# Interface edits in a minibinder against a helix-turn-helix transcriptional regulator

The target is a helix-turn-helix transcriptional regulator from Alphaproteobacteria, and the sequence used may be one domain of the protein.

Target sequence: MAKREIPSTKRILARNLRQLRLARGFSQDDLAAEAGLRQALISAIEVGTANPTLDSLDRVASALKIDLSILLDRAAR

Starting sequence of the 74-residue minibinder: SLSDEEKKEIFELMLKLVPDLTESEAQRIVELVASQPEPKKRADAFFKQLAELSKEEAEEIFQMRVRYLKSQLQ

Folding the sequences together gives this model.
Amino acid sequence: MAKREIPSTKRILARNLRQLRLARGFSQDDLAAEAGLRQALISAIEVGTANPTLDSLDRVASALKIDLSILLDRAAR
Amino acid sequence: SLSDEEKKEIFELMLKLVPDLTESEAQRIVELVASQPEPKKRADAFFKQLAELSKEEAEEIFQMRVRYLKSQLQ
């Protein structure tokens, strides 16, 4: 009953990345630097406008020290 | 550096929003946060971003942050 509409993958990714980044104490710039990515890509993911590559997502997950599956988890932990 | 007043505010907020957190754990987390490079800048940036979110989302992220910091205690 909590789920009336399944959010898009981009919306799930955007919410999960923001939550995990903030929970780990990263600015967008710091996360981008750690992942070897540009800050603009991190920002676009969190706004929900990016369609990032799997390689980019692997880099983000590695920088956060999580499994990639957590970034896509609807229950974000 | 974080002022004594800022440390007290963070301490009290953690105890208010994280029901299973003990006062000893909250104090140790405040000390951990205060020991980081540029702790006031980090705290200000964090709370500024939470202020842009709904209350529910901000509290959820705050709880996640506290649980992460708790896991870093020895």
């Amino acid at each position: 009953m909590a789920k009336r509409e399944i959010p898009s993958t981009k919306r799930i990714l955007a919410r999960n990345l923001r939550q995990l980044r903030l929970a780990r104490g990263f600015s967008q710039d710091d996360l981008a630097a750690e992942a070897g990515l540009r800050q603009a890509l991190i920002s676009a993911i969190e706004v929900g406008t990016a369609n990032p590559t799997l390689d980019s997502l692997d880099r983000v997950a590695s920088a956060l020290k999580i499994d990639l599956s957590i970034l896509l988890d609807r229950a974000a932990r | 550096s974080l002022s004594d007043e800022e440390k007290k505010e963070i301490f009290e907020l953690m105890l208010k929003l994280v029901p299973d957190l003990t006062e000893s754990e909250a104090q140790r987390i405040v000390e951990l946060v205060a020991s980081q490079p540029e702790p006031k800048k980090r705290a200000d940036a964090f709370f500024k971003q939470l202020a842009e979110l709904s209350k529910e989302e901000a509290e959820e992220i705050f709880q996640m942050r506290v649980r992460y910091l708790k896991s870093q205690l020895q």

The site on the target is mostly helical. It combines the positively charged Arg15, Arg18, Arg21 and Arg24 with polar Gln19 and nonpolar Leu20, Leu22 and Ala23, while Gly25 and Arg77 lie in loops. The binder faces this surface with helices 3 and 4.

All structures and effects on binding described here are computed predictions, not measurements. Each candidate is made from the best design so far, called the reference, and compared with it. Edits are always to the binder.

## E57Y

E57Y in helix 4 is expected to lower affinity for the target sharply. In the reference, Glu57 forms a salt bridge with target Arg18, whereas the tyrosine candidate cannot be placed reliably on the target. A neutral ring is probably a poor substitute for a carboxylate facing arginine.

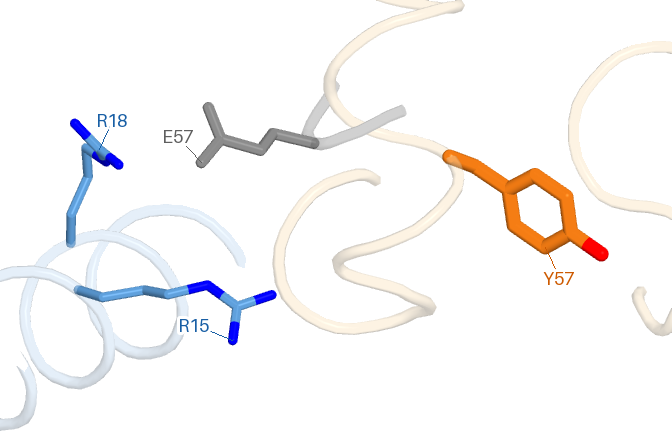
E57Y laid onto the reference pose near target Arg15 and Arg18, with the old side chain in gray, the new one in orange and target residues in blue. Here and below, any dashes link polar atoms that lie close in one sampled model; the discussion ignores those that don't recur across predictions.

## F46T and E57R

With F46T and E57R together, predicted target engagement is greatly reduced relative to the reference. Phe46 in helix 3 normally rests against target Leu22, and threonine offers much less nonpolar surface. Arg57 puts a positive charge where glutamate pairs with target Arg18. No dependable binding mode emerges, and either edit could be responsible.

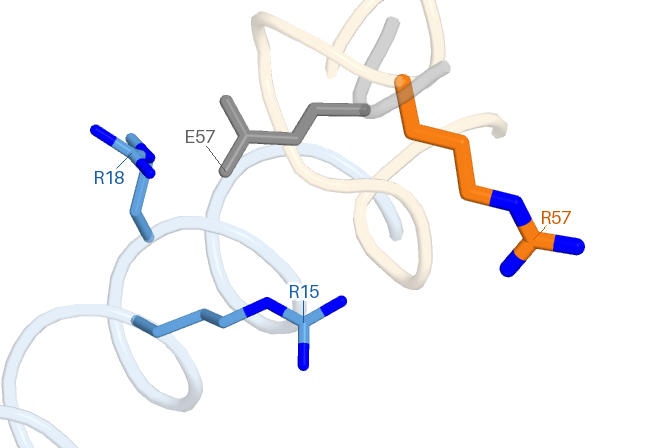
E57R laid onto the reference pose, with target Arg15 and Arg18.

## R65E

The binder is altered by R65E, and its modelled grip is much loosened. Arg65 in helix 4 hydrogen-bonds to the backbone of target Ala23 and Arg24 and lies against Ala23. Glutamate cannot donate hydrogen bonds to backbone carbonyls, which may explain why the candidate has no well-defined position on the target.

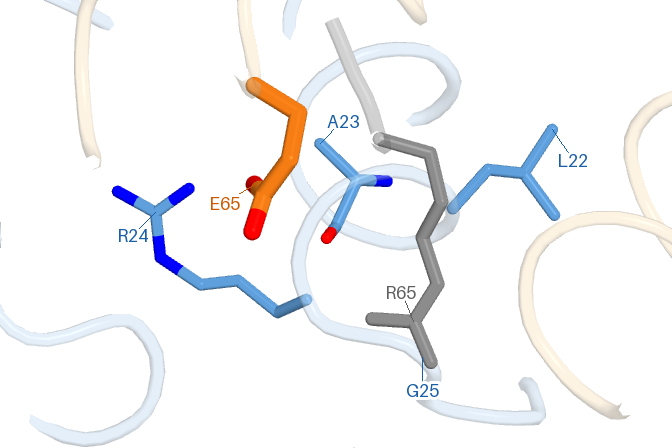
R65E with target Leu22, Ala23, Arg24 and Gly25.

## Q49I

As a result of Q49I, predicted affinity decreases steeply. Gln49 in helix 3 both hydrogen-bonds to target Arg21 and contacts target Leu22. Isoleucine might suit the leucine, but it offers the arginine no polar partner. That loss is a plausible reason why the modelled complex becomes uncertain.

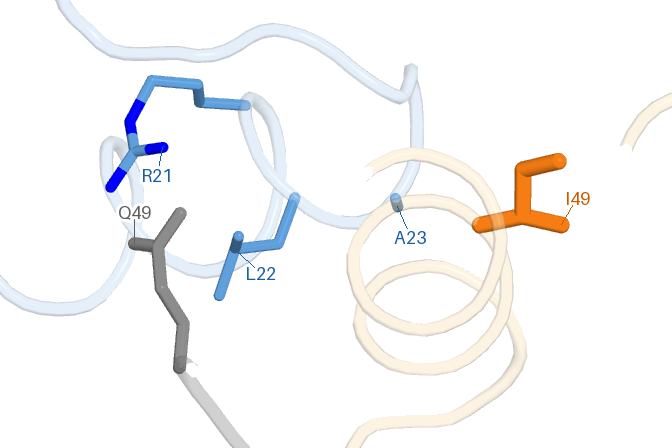
Q49I laid onto the reference pose, with target Arg21, Leu22 and Ala23.

## Q49I and E60Q

Combining Q49I with E60Q is expected to lower affinity greatly. Besides removing the hydrogen bond to target Arg21, the pair neutralizes Glu60 in helix 4, the salt-bridge partner of target Arg15. The bound arrangement is again unresolved. Because Q49I is already very damaging alone, the cost of E60Q cannot be judged.

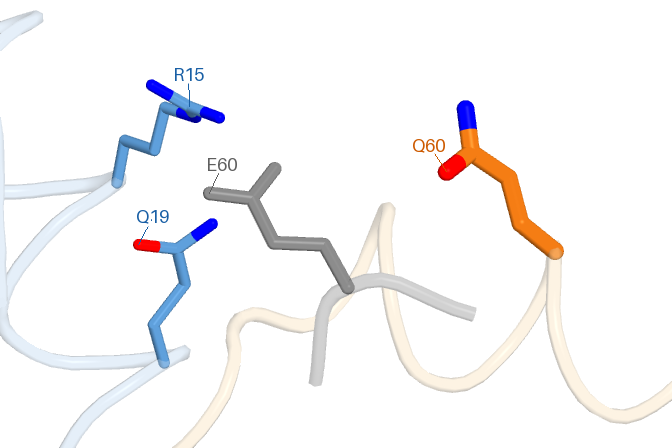
E60Q laid onto the reference pose, with target Arg15 and Gln19.

## M64L

The computed effect of M64L is reduced target engagement. Met64 in helix 4 lies across target Gln19 and Ala23, while Leu64 only grazes Ala23. Both side chains are nonpolar, so the difference probably comes from shape, as leucine is shorter, branched and less adaptable than methionine.

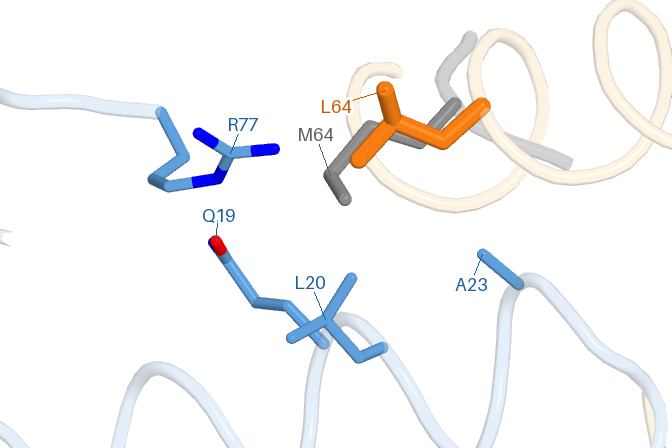
M64L with target Gln19, Leu20, Ala23 and Arg77.

## E57W and I61K

E57W and I61K alter helix 4, and the predicted grip is far looser. Tryptophan removes the salt bridge to target Arg18, and lysine replaces an isoleucine seated against target Gln19 and Leu22. The candidate finds no convincing placement. Both edits make the binder more positive opposite a basic surface, but their effects cannot be separated.

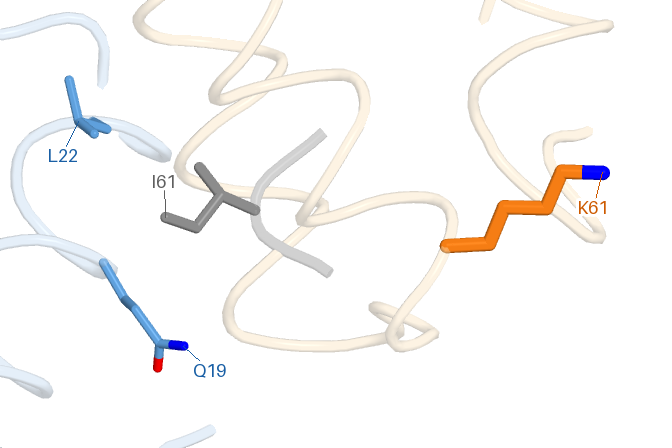
I61K laid onto the reference pose, with target Gln19 and Leu22.

## I61R

With I61R alone, expected affinity falls sharply. The compact contact of Ile61 with target Gln19 and Leu22 gives way to an ill-defined complex. Arginine is probably too long for this space, and its charge may be repelled by target Arg15 and Arg18.

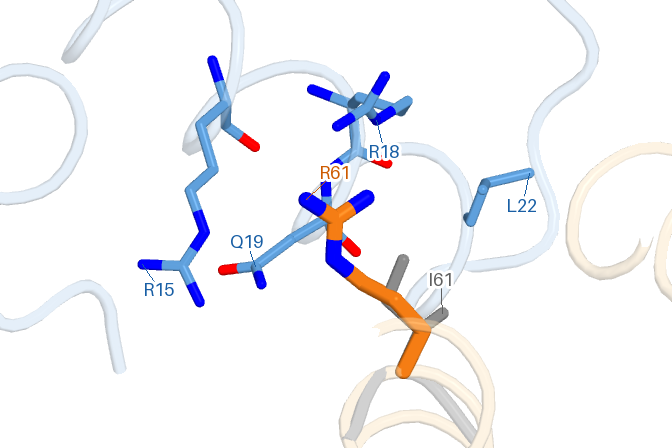
I61R laid onto the reference pose, with target Arg15, Arg18, Gln19 and Leu22.

## F46D

F46D is expected to lower affinity for the target. The phenyl ring that covers target Leu22 becomes a short, charged group, and the binder's placement is no longer certain. An acidic residue might seem attractive for an arginine-rich site, but this position faces a leucine and appears to need nonpolar surface.

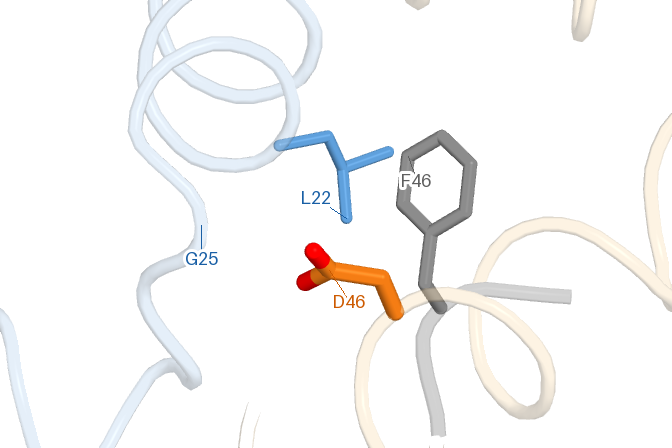
F46D with target Leu22 and Gly25.

## R42N

Predicted engagement after R42N is comparable to that of the reference. Arg42 in helix 3 only brushes target Gly25, and Asn42 makes no persistent contact, so little seems to be lost or gained. The edit is not retained, and the starting design remains the reference.

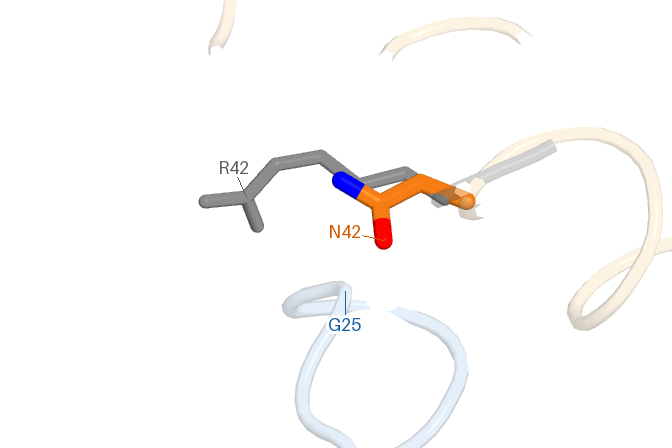
R42N with target Gly25.

## Q49F

The binder is altered by Q49F, which greatly loosens its modelled grip. The contacts of Gln49 with target Arg21 and Leu22 have no reliable counterpart in this candidate. Like isoleucine, phenylalanine lacks a polar group to accept the arginine's hydrogen bond, suggesting that nonpolar contact alone is insufficient here.

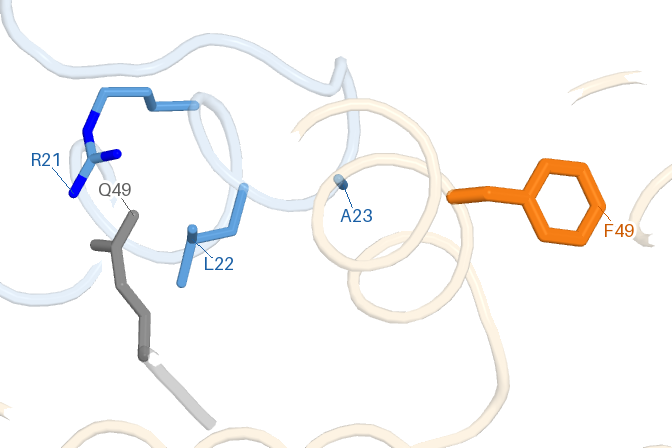
Q49F laid onto the reference pose, with target Arg21, Leu22 and Ala23.

## R65D

As a result of R65D, computed affinity drops steeply. Aspartate has neither the reach nor the donor groups with which Arg65 engages the backbone of target Ala23 and Arg24, and no clear bound geometry is found. Together with R65E, this suggests that local hydrogen bonding matters more here than the site's overall charge.

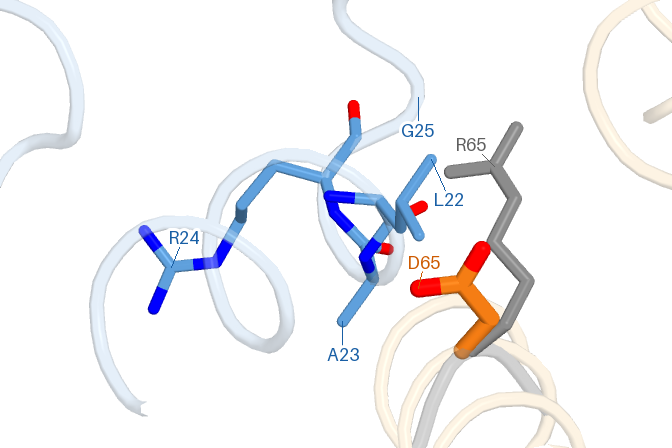
R65D laid onto the reference pose, with target Leu22, Ala23, Arg24 and Gly25.

## Q63E

Q63E in helix 4 is expected to raise affinity for the target. Neither Gln63 nor Glu63 touches the target consistently, so direct contacts do not explain the gain. Longer-range attraction to the basic site is one possibility. The edit is carried forward in a new reference.

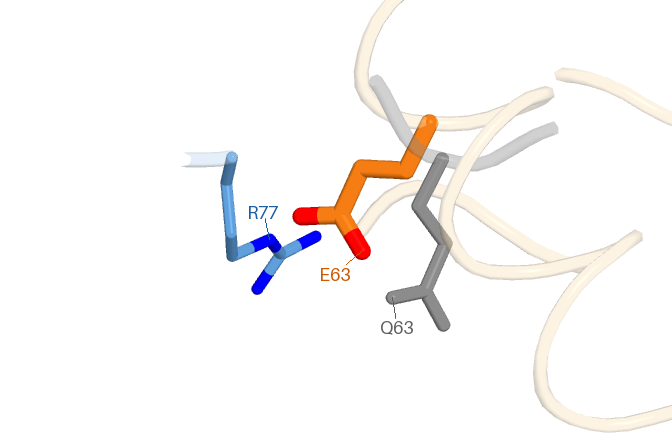
Q63E with target Arg77.

## R42E and Y68F

The joint effect of R42E and Y68F is reduced predicted engagement. In the current reference, Arg42 makes marginal contact with target Asp30, while Glu42 has no lasting partner. In helix 4, Phe68 lies against target Arg24 as Tyr68 does. Repulsion from Asp30 or loss of the tyrosine hydroxyl could contribute, but neither edit is isolated.

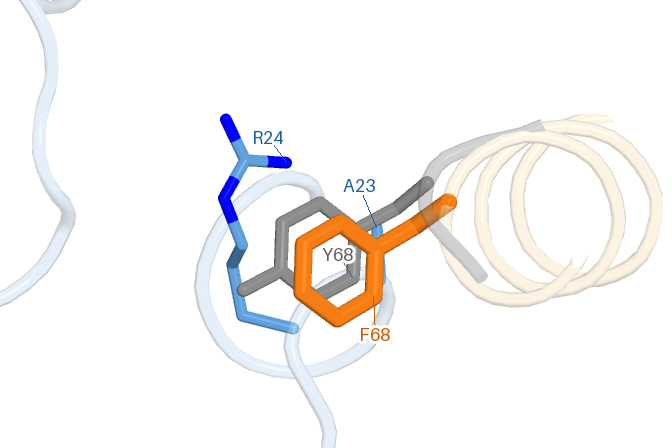
Y68F with target Ala23 and Arg24.

## S54P and I61T

The binder is altered by S54P and I61T, and its predicted grip tightens. Loop position 54 has no stable target contact before or after. Thr61 preserves the packing against target Leu22 but not that against Gln19. Elsewhere, binder Leu53 now meets target Arg18, and binder Met64 reaches target Leu20.

Proline may stiffen the loop, and the smaller threonine may let helix 4 settle closer, although neither can be credited alone. Both edits join Q63E in the reference.

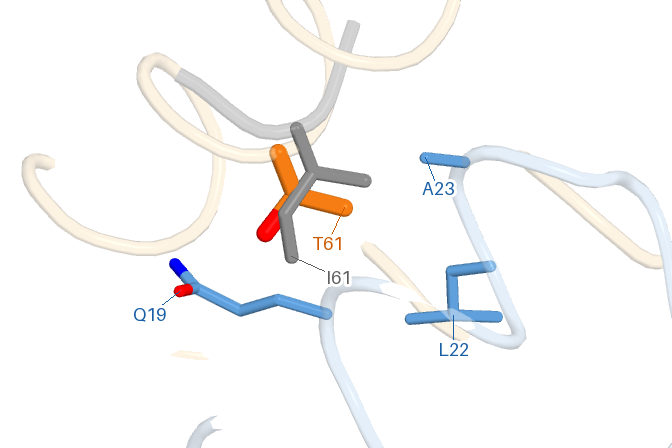
I61T with target Gln19, Leu22 and Ala23.

## Y68R

Following Y68R, predicted affinity decreases greatly. The Tyr68 ring provides a flat surface for target Arg24, whereas the arginine candidate has no trustworthy placement. Exchanging that ring for a positive charge probably turns a favorable contact into a repulsive one.

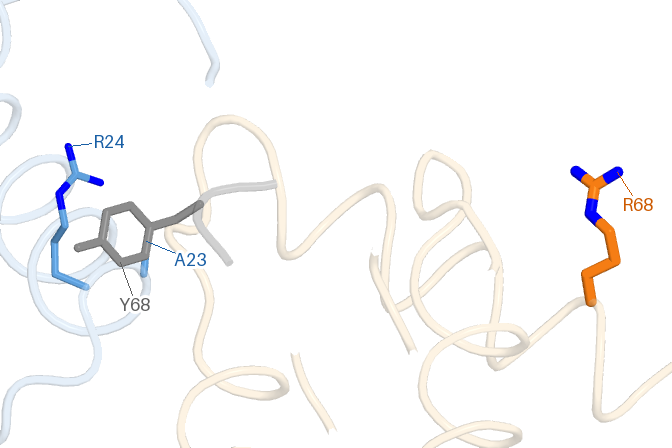
Y68R laid onto the reference pose, with target Ala23 and Arg24.

## M64Y

M64Y is expected to lower affinity by a wide margin. Met64 now fits among target Gln19, Leu20, Ala23 and Arg77, and with tyrosine the complex is poorly defined. A bulky, rigid ring probably cannot follow this surface. As with M64L, the result points to the value of a slender, flexible side chain.

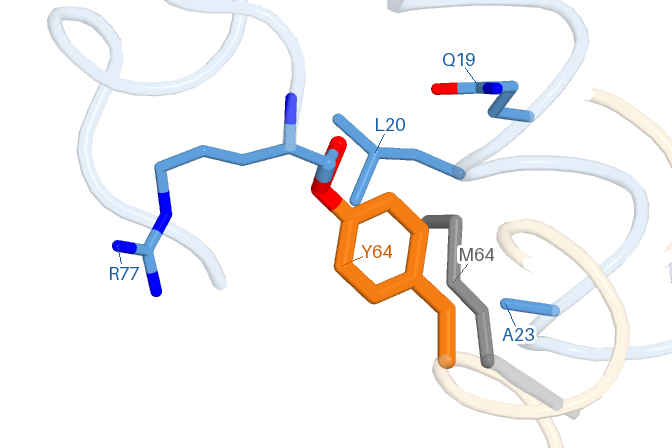
M64Y with target Gln19, Leu20, Ala23 and Arg77.

## Q49E

Predicted engagement with Q49E is improved relative to the reference. Glu49 keeps the contact with target Leu22 and replaces the hydrogen bond to target Arg21 with salt bridges to Arg18 and Arg21. Target Arg18 also gains binder Glu52 as a salt-bridge partner and loses binder Glu57.

Unlike isoleucine or phenylalanine, glutamate preserves the shape of glutamine while adding a complementary charge, which probably accounts for the gain. The edit is carried forward.

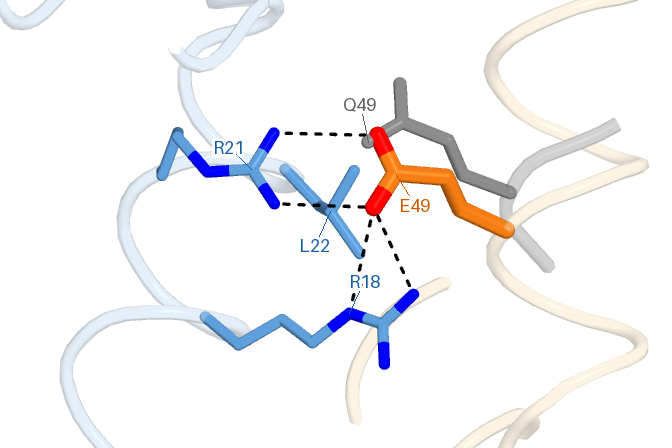
Q49E with target Arg18, Arg21 and Leu22.

## E60F and R65D

E60F and R65D alter the binder together, and its computed grip is much weakened. In this reference, Glu60 hydrogen-bonds to target Gln19, and Arg65 still holds the backbone of target Ala23 and Arg24. Neither replacement offers the same chemistry, and no credible bound arrangement emerges. R65D is very damaging alone in the starting design, so the role of E60F remains unknown.

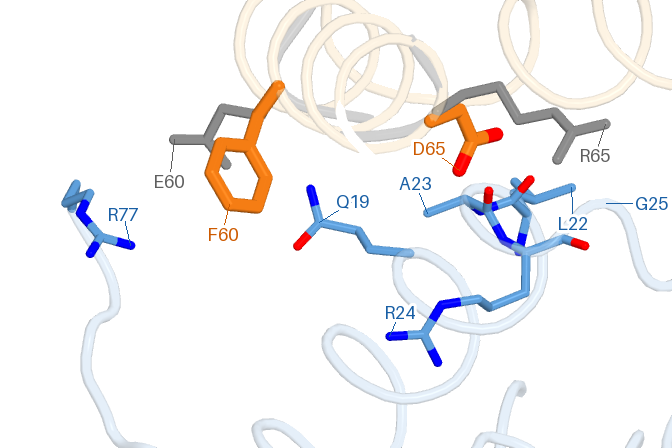
E60F and R65D laid onto the reference pose, with target Gln19, Leu22 through Gly25, and Arg77.

## The design with Q49E, S54P, I61T and Q63E

The best design overall carries Q49E, S54P, I61T and Q63E. It is predicted to bind far better than the starting design, and its interface is modelled with confidence.

Final sequence: SLSDEEKKEIFELMLKLVPDLTESEAQRIVELVASQPEPKKRADAFFKELAELPKEEAEETFEMRVRYLKSQLQ

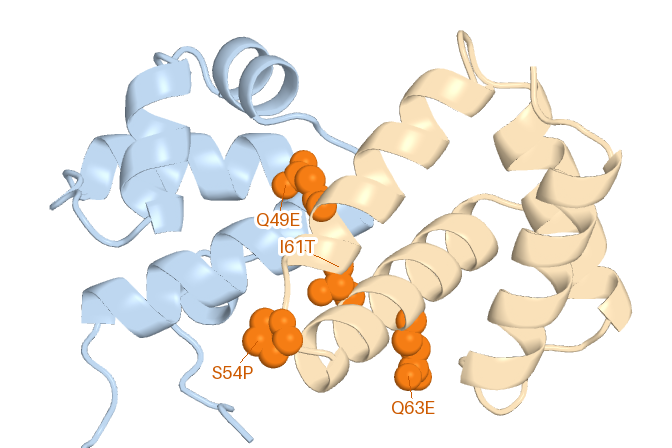
The whole final complex, with the target in pale blue, the binder in pale orange and the side chains that differ from the start as orange spheres.

The predictions favor a binder that meets the target's Arg18 and Arg21 with carboxylates while covering its Leu22. Binder Glu49 serves both purposes, supported by Glu52 and Leu53 at Arg18 and by nonpolar Phe46 at Leu22. Position 61 suits a compact, uncharged residue, and in the final model Thr61 contacts target Leu22 and joins Glu60 in hydrogen bonding to target Gln19. Further along helix 4, the preferred side chains are flexible Met64 against target Gln19, Leu20 and Ala23, hydrogen-bond-donating Arg65 at the target backbone, and aromatic Tyr68 against target Arg24. Glu63 is favored without a direct contact, while Pro54 and Thr61 are supported only as a pair.

The predictions disfavor nonpolar residues at binder position 49, long cationic residues at 61, branched or aromatic replacements at 64, and arginine at 68. They also disfavor replacing Glu57, at least while it pairs with target Arg18. Negative charge is expected to help only in suitable places, and is best kept away from positions 46 and 65, where the target presents a leucine and backbone groups.